# Minibinder variants against a Giardia cyclin-domain protein

The starting design is a helical minibinder of 77 residues, modelled against the Cyclin N-terminal domain-containing protein of Giardia intestinalis. Its helix 1 forms the center of the interface, with helices 2 and 4 in support.

Target sequence: MSESAPLRITRDVCSILSMVCGADVQYTLKLDLHEVLSNFYLISKCSDEDLKTIAIYACTLLLRLQKISRHVTVRNVKKLFIVSLMFACNMLSDLEMPFSVWPAFSRCLDESNTVREMCVWYLKSIHWNLHIRSDLYNSMLGLISSQPEAEPLTTPRIIDSTNN

Starting binder: MSDKEETLRILQSMGANLAFFLKDSPARRKLLELIKAGDAEGIAKFIKEYKGTDLVKKQFNAMEPSQRELIIKAFSQ

The predicted pose of the binder on its target:
């Protein structure tokens, strides 16, 4: 039986987040990230492809944040990834993901003032721009393809296929 | 990118930012549906109701001048 979609996508996310942090996050964060993605998958009832798209989009937003701020570290990357998932979900999906169901992903969502301040800081740092160009998204897919085991999305309709 | 396409992308980002801070409600769900549908007019109408809030003002003030002109035009319709 093949690996579950959350497990495969966790491996991809760990790879990208290690690049973001400049340090291997697999030993410290893989189980936590797998739990986050598994819970998101179960709650959202999204498809395997949607889970992958939303997760990679979230990683791409986080890479943008790191490029600008240089404040993403192994210590905070889990919380920032969870916030990035919420932003990506709002861009890509009309899923019913109420704020109240996110606590299982990050305890920062239970601390409304602290979460609000972190989210505003994040958005301010990326100039409130949640749009990811298709060419950038496809480049991220290329980075996580170790072998020709999976084809990248050829029609990036979910992201934005125009001029990007 | 045409002005129409750029306006839509800006509105989608503004809507998604706003939706993140809205409480769970039918209004939030409607906004998310409009974003997914690419309904620029619907998104603009929705956001217009919030243009006096700090969140919408912050987003507006962070835009490049040419982008602000696109959004002002969208709100005028």
């Amino acid at each position: 039986m093949s690996e579950s979609a959350p497990l495969r996508i966790t491996r991809d996310v760990c790879s990208i987040l290690s690049m973001v942090c400049g340090a291997d996050v697999q030993y410290t964060l893989k189980l936590d990230l797998h739990e986050v993605l598994s819970n998101f998958y179960l709650i959202s009832k999204c498809s395997d492809e949607d889970l992958k798209t939303i997760a990679i989009y979230a990683c791409t937003l986080l890479l943008r944040l790191q490029k600008i701020s240089r404040h993403v570290t192994v210590r905070n990357v889990k919380k920032l990834f969870i916030v990035s998932l919420m932003f990506a979900c709002n861009m890509l999906s009309d899923l019913e993901m109420p704020f109240s169901v996110w606590p299982a992903f990050s305890r920062c969502l239970d601390e409304s003032n602290t979460v609000r301040e972190m989210c505003v800081w994040y958005l301010k740092s990326i100039h409130w721009n949640l749009h990811i160009r298709s060419d950038l998204y496809n480049s991220m897919l290329g980075l996580i393809s170790s072998q020709p085991e999976a084809e990248p999305l050829t029609t990036p309709r979910i992201i934005d296929s125009t001029n990007n | 990118m045409s002005d129409k396409e750029e306006t839509l992308r800006i509105l989608q980002s503004m809507g998604a930012n706003l939706a993140f801070f809205l409480k769970d409600s039918p209004a939030r769900r409607k906004l998310l549906e409009l974003i997914k549908a690419g309904d620029a007019e619907g998104i603009a109408k929705f956001i217009k109701e919030y243009k006096g809030t700090d969140l919408v003002k912050k987003q507006f003030n962070a835009m490049e001048p040419s982008q602000r002109e696109l959004i002002i035009k969208a709100f005028s319709q």

On binder helix 1, A16, N17, F20 and F21 cover a mostly nonpolar target surface that includes M86, F87, M91, C119 and L123. Helix 2 brings basic side chains to the target's acidic loop at D94 and E96, and helix 4 rests on target W128.

Structures and changes in binding alike are predictions here, not measurements. Each variant is made from, and compared with, the best design so far, called the template. Replacements always refer to the binder.

1. F20→M is superior to the starting design by the score and becomes the template. On helix 1, the phenylalanine lies against target M86, F87 and C119. Methionine keeps M86 and F87 and exchanges C119 for F99, while binder N17 loses touch with target W128. A flexible nonpolar chain may fit this patch more easily than a rigid ring.

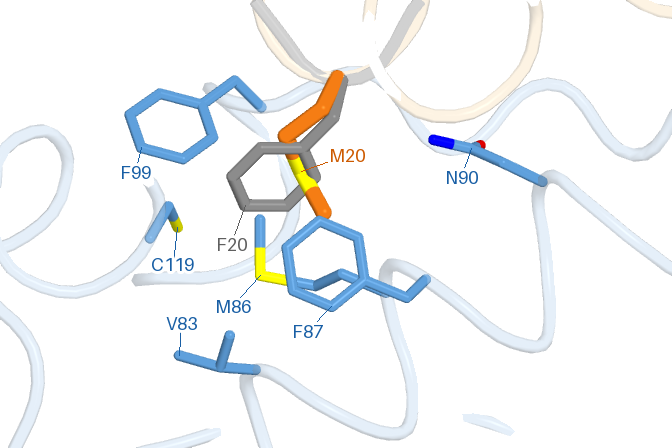
F20→M near target M86, F87, F99 and C119, with the old side chain gray, the new one orange and target residues blue. Dashes in these pictures mark polar contacts in a single prediction; the discussion ignores those that don't recur across predictions.

2. Q12→M is predicted to be very harmful. The glutamine, on helix 1, only grazes target M91, yet with methionine the binder cannot be placed reliably. So light a contact does not explain the loss.

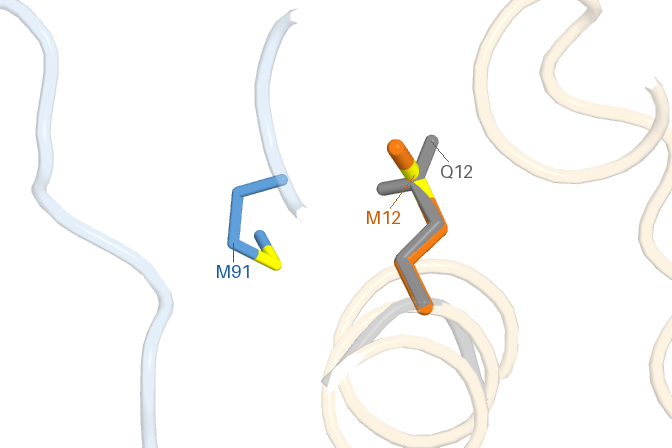
Q12→M near target M91, overlaid on the template's pose.

3. For S13→W, the predicted effect is strongly negative. This helix 1 serine hydrogen-bonds to the backbone of target L130, and the variant has no dependable binding position. Tryptophan is probably too large to sit so close to the target loop.

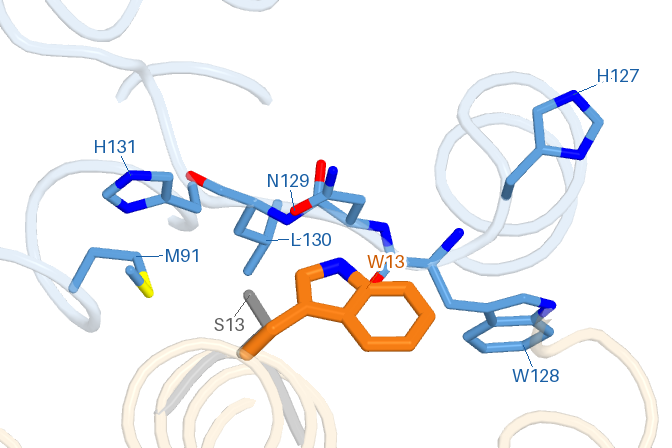
S13→W near target M91 and H127 through H131, overlaid on the template's pose.

4. R29→F is computed to be highly unfavorable. The arginine reaches from helix 2 to form a salt bridge with target E96. Phenylalanine has no charge to offer the acidic loop, which may be why the binder's placement becomes uncertain.

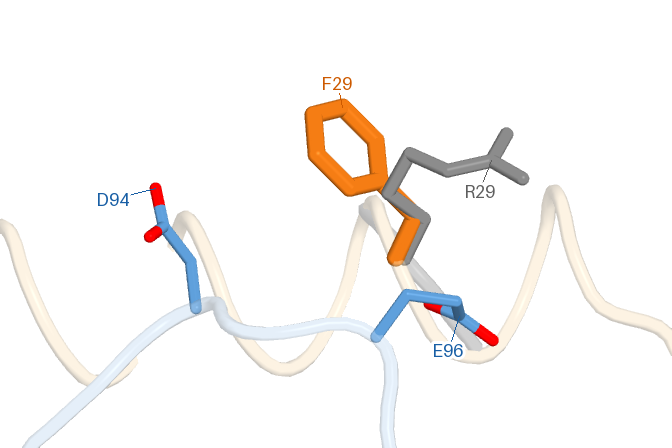
R29→F near target D94 and E96, overlaid on the template's pose.

5. R28→A is far inferior by the score. In the template, this helix 2 arginine hydrogen-bonds to target N90 and the backbone of M97, and leans on P98. Alanine lacks both the reach and the polar groups, a likely reason that no convincing complex emerges.

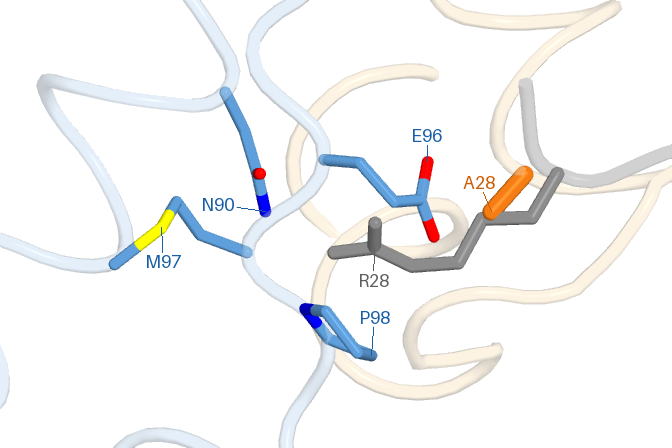
R28→A near target N90, E96, M97 and P98, overlaid on the template's pose.

6. L32→F has a large negative predicted effect. The leucine, on helix 2, nestles against target N90 and D94, whereas the variant has no well-defined fit. Both residues are nonpolar, so the trouble is presumably the ring's size or shape.

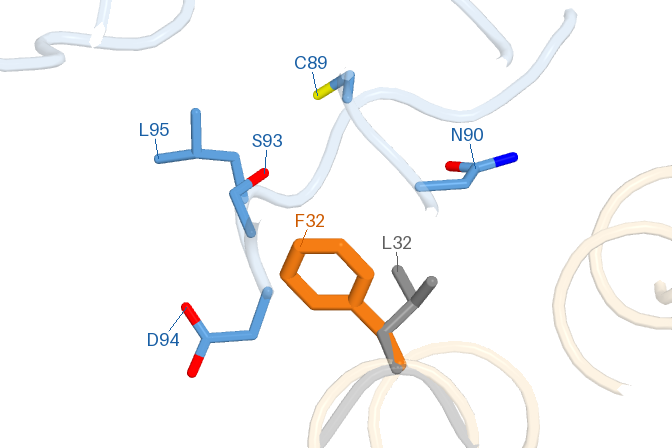
L32→F near target N90, S93 and D94, overlaid on the template's pose.

7. R9→N is predicted to be helpful and joins M20 in the template. The arginine on helix 1 rests against target H131. Asparagine keeps that contact and adds a hydrogen bond to the histidine, suggesting that a short amide is better placed to pair with the ring.

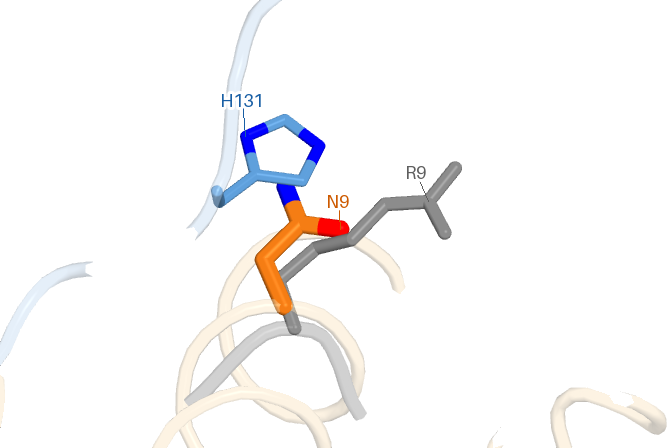
R9→N beside target H131.

8. With A19→E, the design is far inferior by the score. The alanine on helix 1 just brushes target N90, and glutamate leaves the binding mode unresolved. Added bulk or negative charge could be responsible, but the contacts do not settle it.

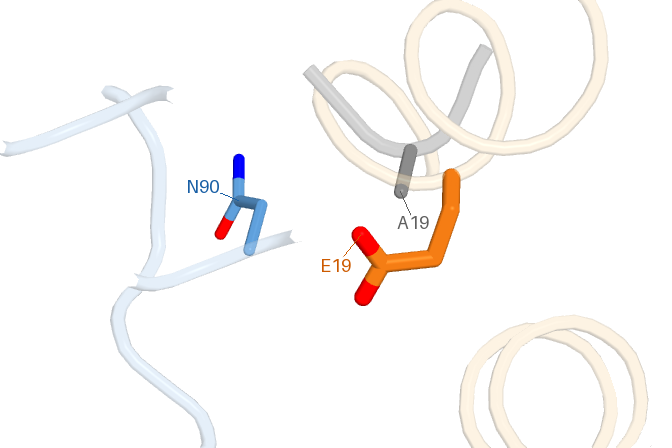
A19→E beside target N90.

9. M20→R is computed to be strongly unfavorable. Methionine sits among target M86, F87 and F99, while arginine yields no trustworthy arrangement. Burying a charge is probably costly on this greasy patch, which accommodates both methionine and phenylalanine.

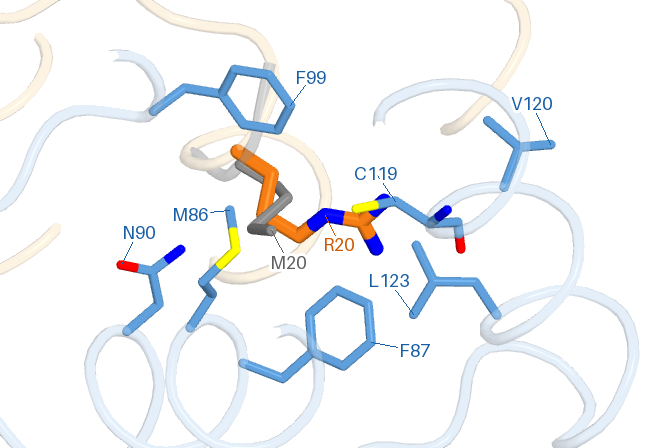
M20→R near target M86, F87 and F99, overlaid on the template's pose.

10. S13→I is predicted to be very harmful. In the current template, serine touches target L130 and hydrogen-bonds to the backbone of L130 and H131. Isoleucine removes the hydroxyl and adds branched bulk, and either could explain why the binder no longer docks convincingly.

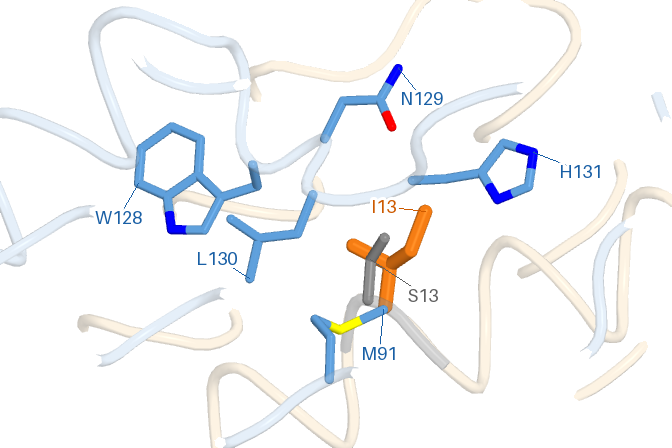
S13→I near target M91 and W128 through H131.

11. The predicted effect of A16→G is sharply negative. The alanine fits against target N90 and M91, and its backbone hydrogen-bonds to N90. With glycine, the modelled complex is unreliable. Losing the methyl group may both leave a gap and loosen helix 1.

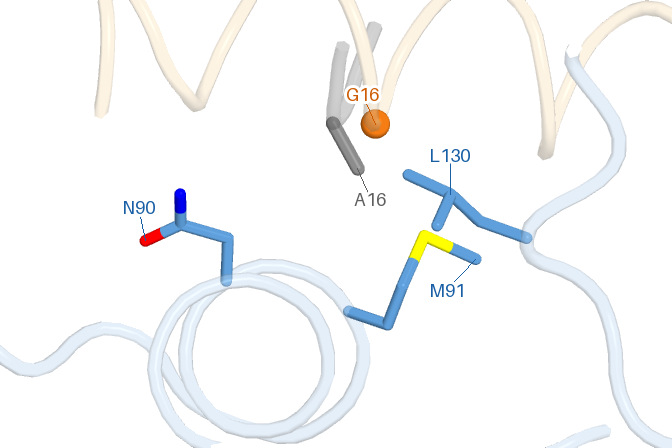
A16→G near target N90, M91 and L130.

12. K36→R is far superior by the score and is carried into the template. The lysine on helix 2 touches target S93 and forms a salt bridge with D94. Arginine retains both and also reaches L92. The binder shifts as well: its N9 leaves target H131 for N129, its I10 meets target W128, and its S13 trades a hydrogen bond to the target backbone at H131 for one at W128. The benefit may come from this reseating of helix 1 as much as from arginine's longer, broader side chain.

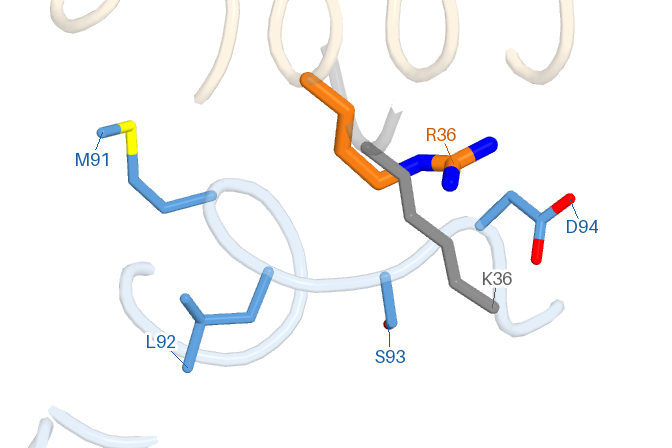
K36→R near target M91, L92, S93 and D94.

13. M14→I is predicted to be harmless but brings no gain, so the template keeps methionine. Either side chain reaches from helix 1 to target W128, although binder S13 loses its hydrogen bond to the target L130 backbone in the variant. Nonpolar contact seems to matter more here than exact shape.

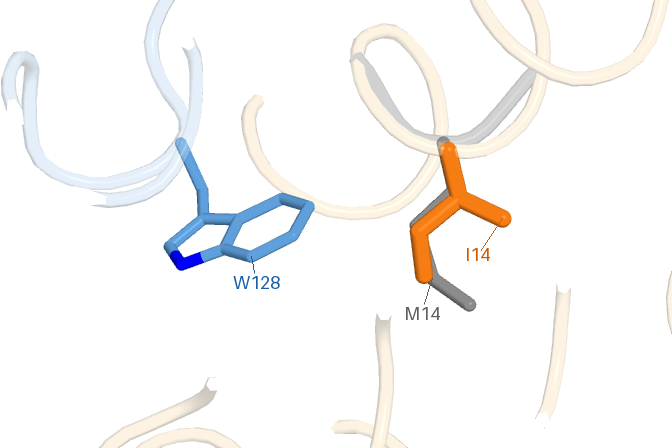
M14→I beside target W128.

14. S13→E is computed to be highly unfavorable. Serine now lies against target L123, W128 and L130 and hydrogen-bonds to the backbone of W128, N129 and L130. Glutamate still touches W128 and forms a salt bridge with target K124, but the backbone bonds vanish and the binder moves. Its M20 gains target C119, while its N9, I10 and Q12 part from target N129, W128 and M91, respectively. As with tryptophan and isoleucine, a larger residue apparently cannot stand in for the snug hydroxyl.

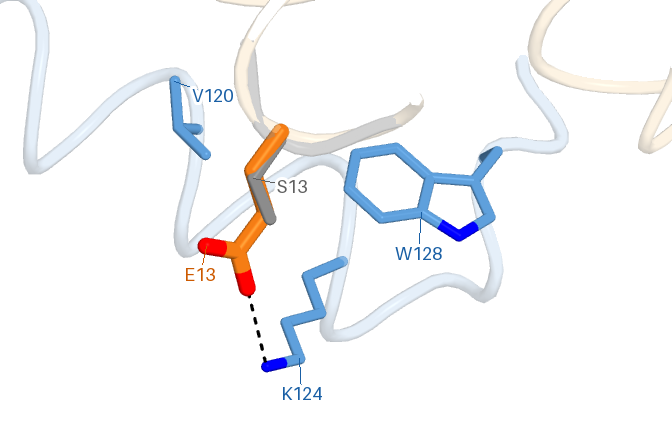
S13→E near target V120, K124 and W128, with the old binder overlaid on the new pose.

15. A62→M is about level by the score and is not kept. Alanine on helix 4 scarcely reaches target V120, K124 and W128, whereas methionine makes fuller contact with V120 and K124. Extra packing at this spot appears to add little.

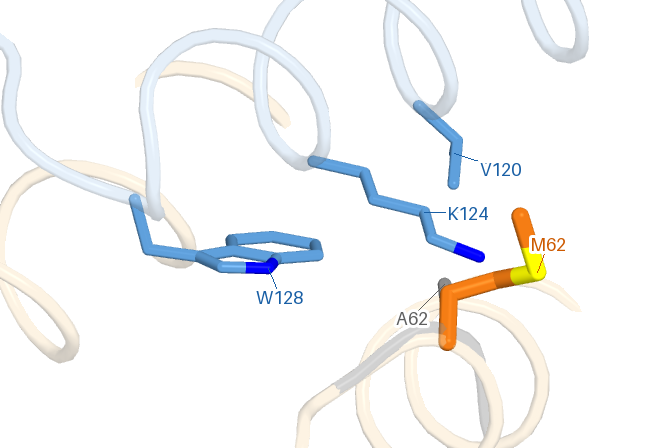
A62→M near target V120, K124 and W128.

16. For R29→K, the predicted effect is roughly neutral, and arginine stays. The salt bridge moves from target E96 to D94, and binder S13 loses its bond to the target L130 backbone. Taken with the phenylalanine variant, this suggests that the position needs a positive charge, with either acid serving as partner.

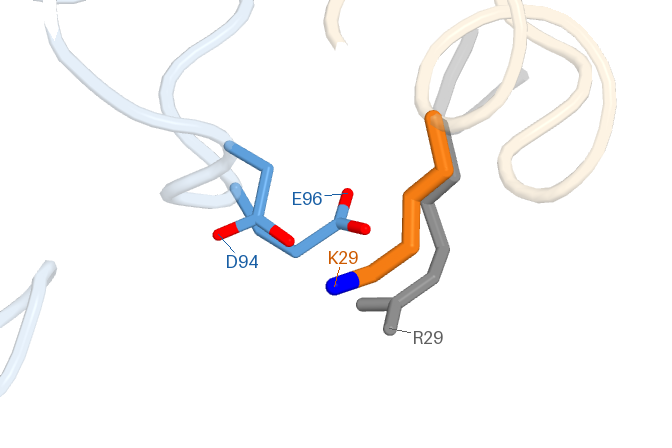
R29→K near target D94 and E96.

17. F21→W is computed to be neither favorable nor unfavorable, leaving the template unchanged. Phenylalanine on helix 1 now contacts target F99 and R116. Tryptophan adds S112 and V115, and binder A16 gains contact with target M91. There seems to be room for the larger ring, but no reward for filling it.

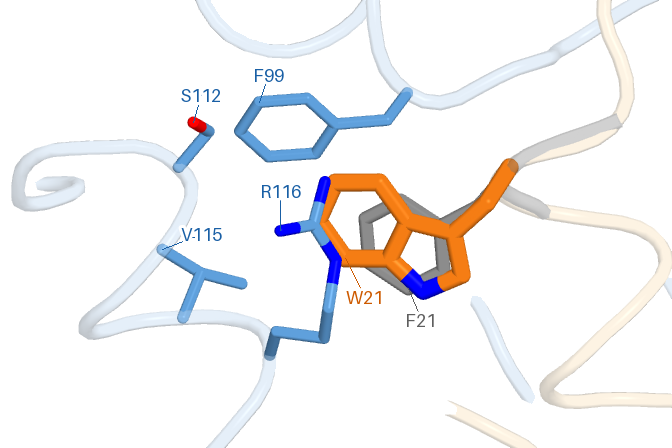
F21→W near target F99, S112, V115 and R116.

The best design overall is variant 12, which carries R9→N/F20→M/K36→R. It is far superior to the start by the score, and its interface is predicted with confidence.

Final binder: MSDKEETLNILQSMGANLAMFLKDSPARRKLLELIRAGDAEGIAKFIKEYKGTDLVKKQFNAMEPSQRELIIKAFSQ

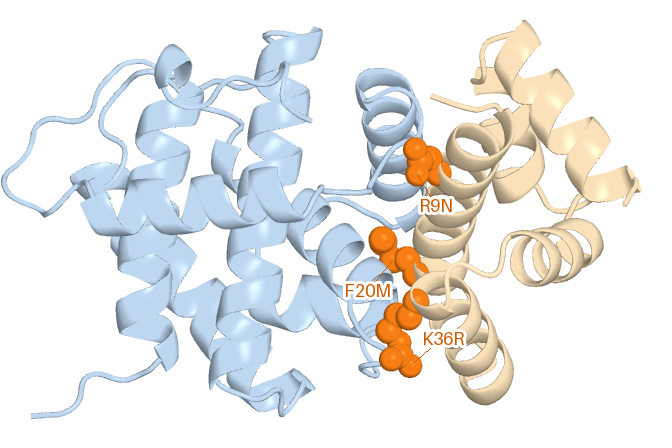
The whole final complex, with the target pale blue, the binder pale orange and the side chains that differ from the start as orange spheres.

## What the target wants

On binder helix 1, the predictions favor serine at 13, to hydrogen-bond with the target backbone from W128 to L130, and alanine at 16 beside target N90. Position 20 does best with flexible, nonpolar methionine against target M86, F87 and F99. Asparagine is preferred to arginine at 9, though that comparison precedes the shift in pose. Position 14 accepts methionine or isoleucine, and 21 accepts phenylalanine or tryptophan.

On binder helix 2, they favor positive charge facing target D94 and E96: arginine at 28, arginine or lysine at 29, and especially arginine at 36, with leucine between them at 32.

The predictions argue against larger residues at binder position 13, glycine at 16, methionine at 12, glutamate at 19, arginine at 20, phenylalanine at 32, and removing the basic side chain at 28 or 29. More contact alone, as at 21 and 62, does not improve predicted binding.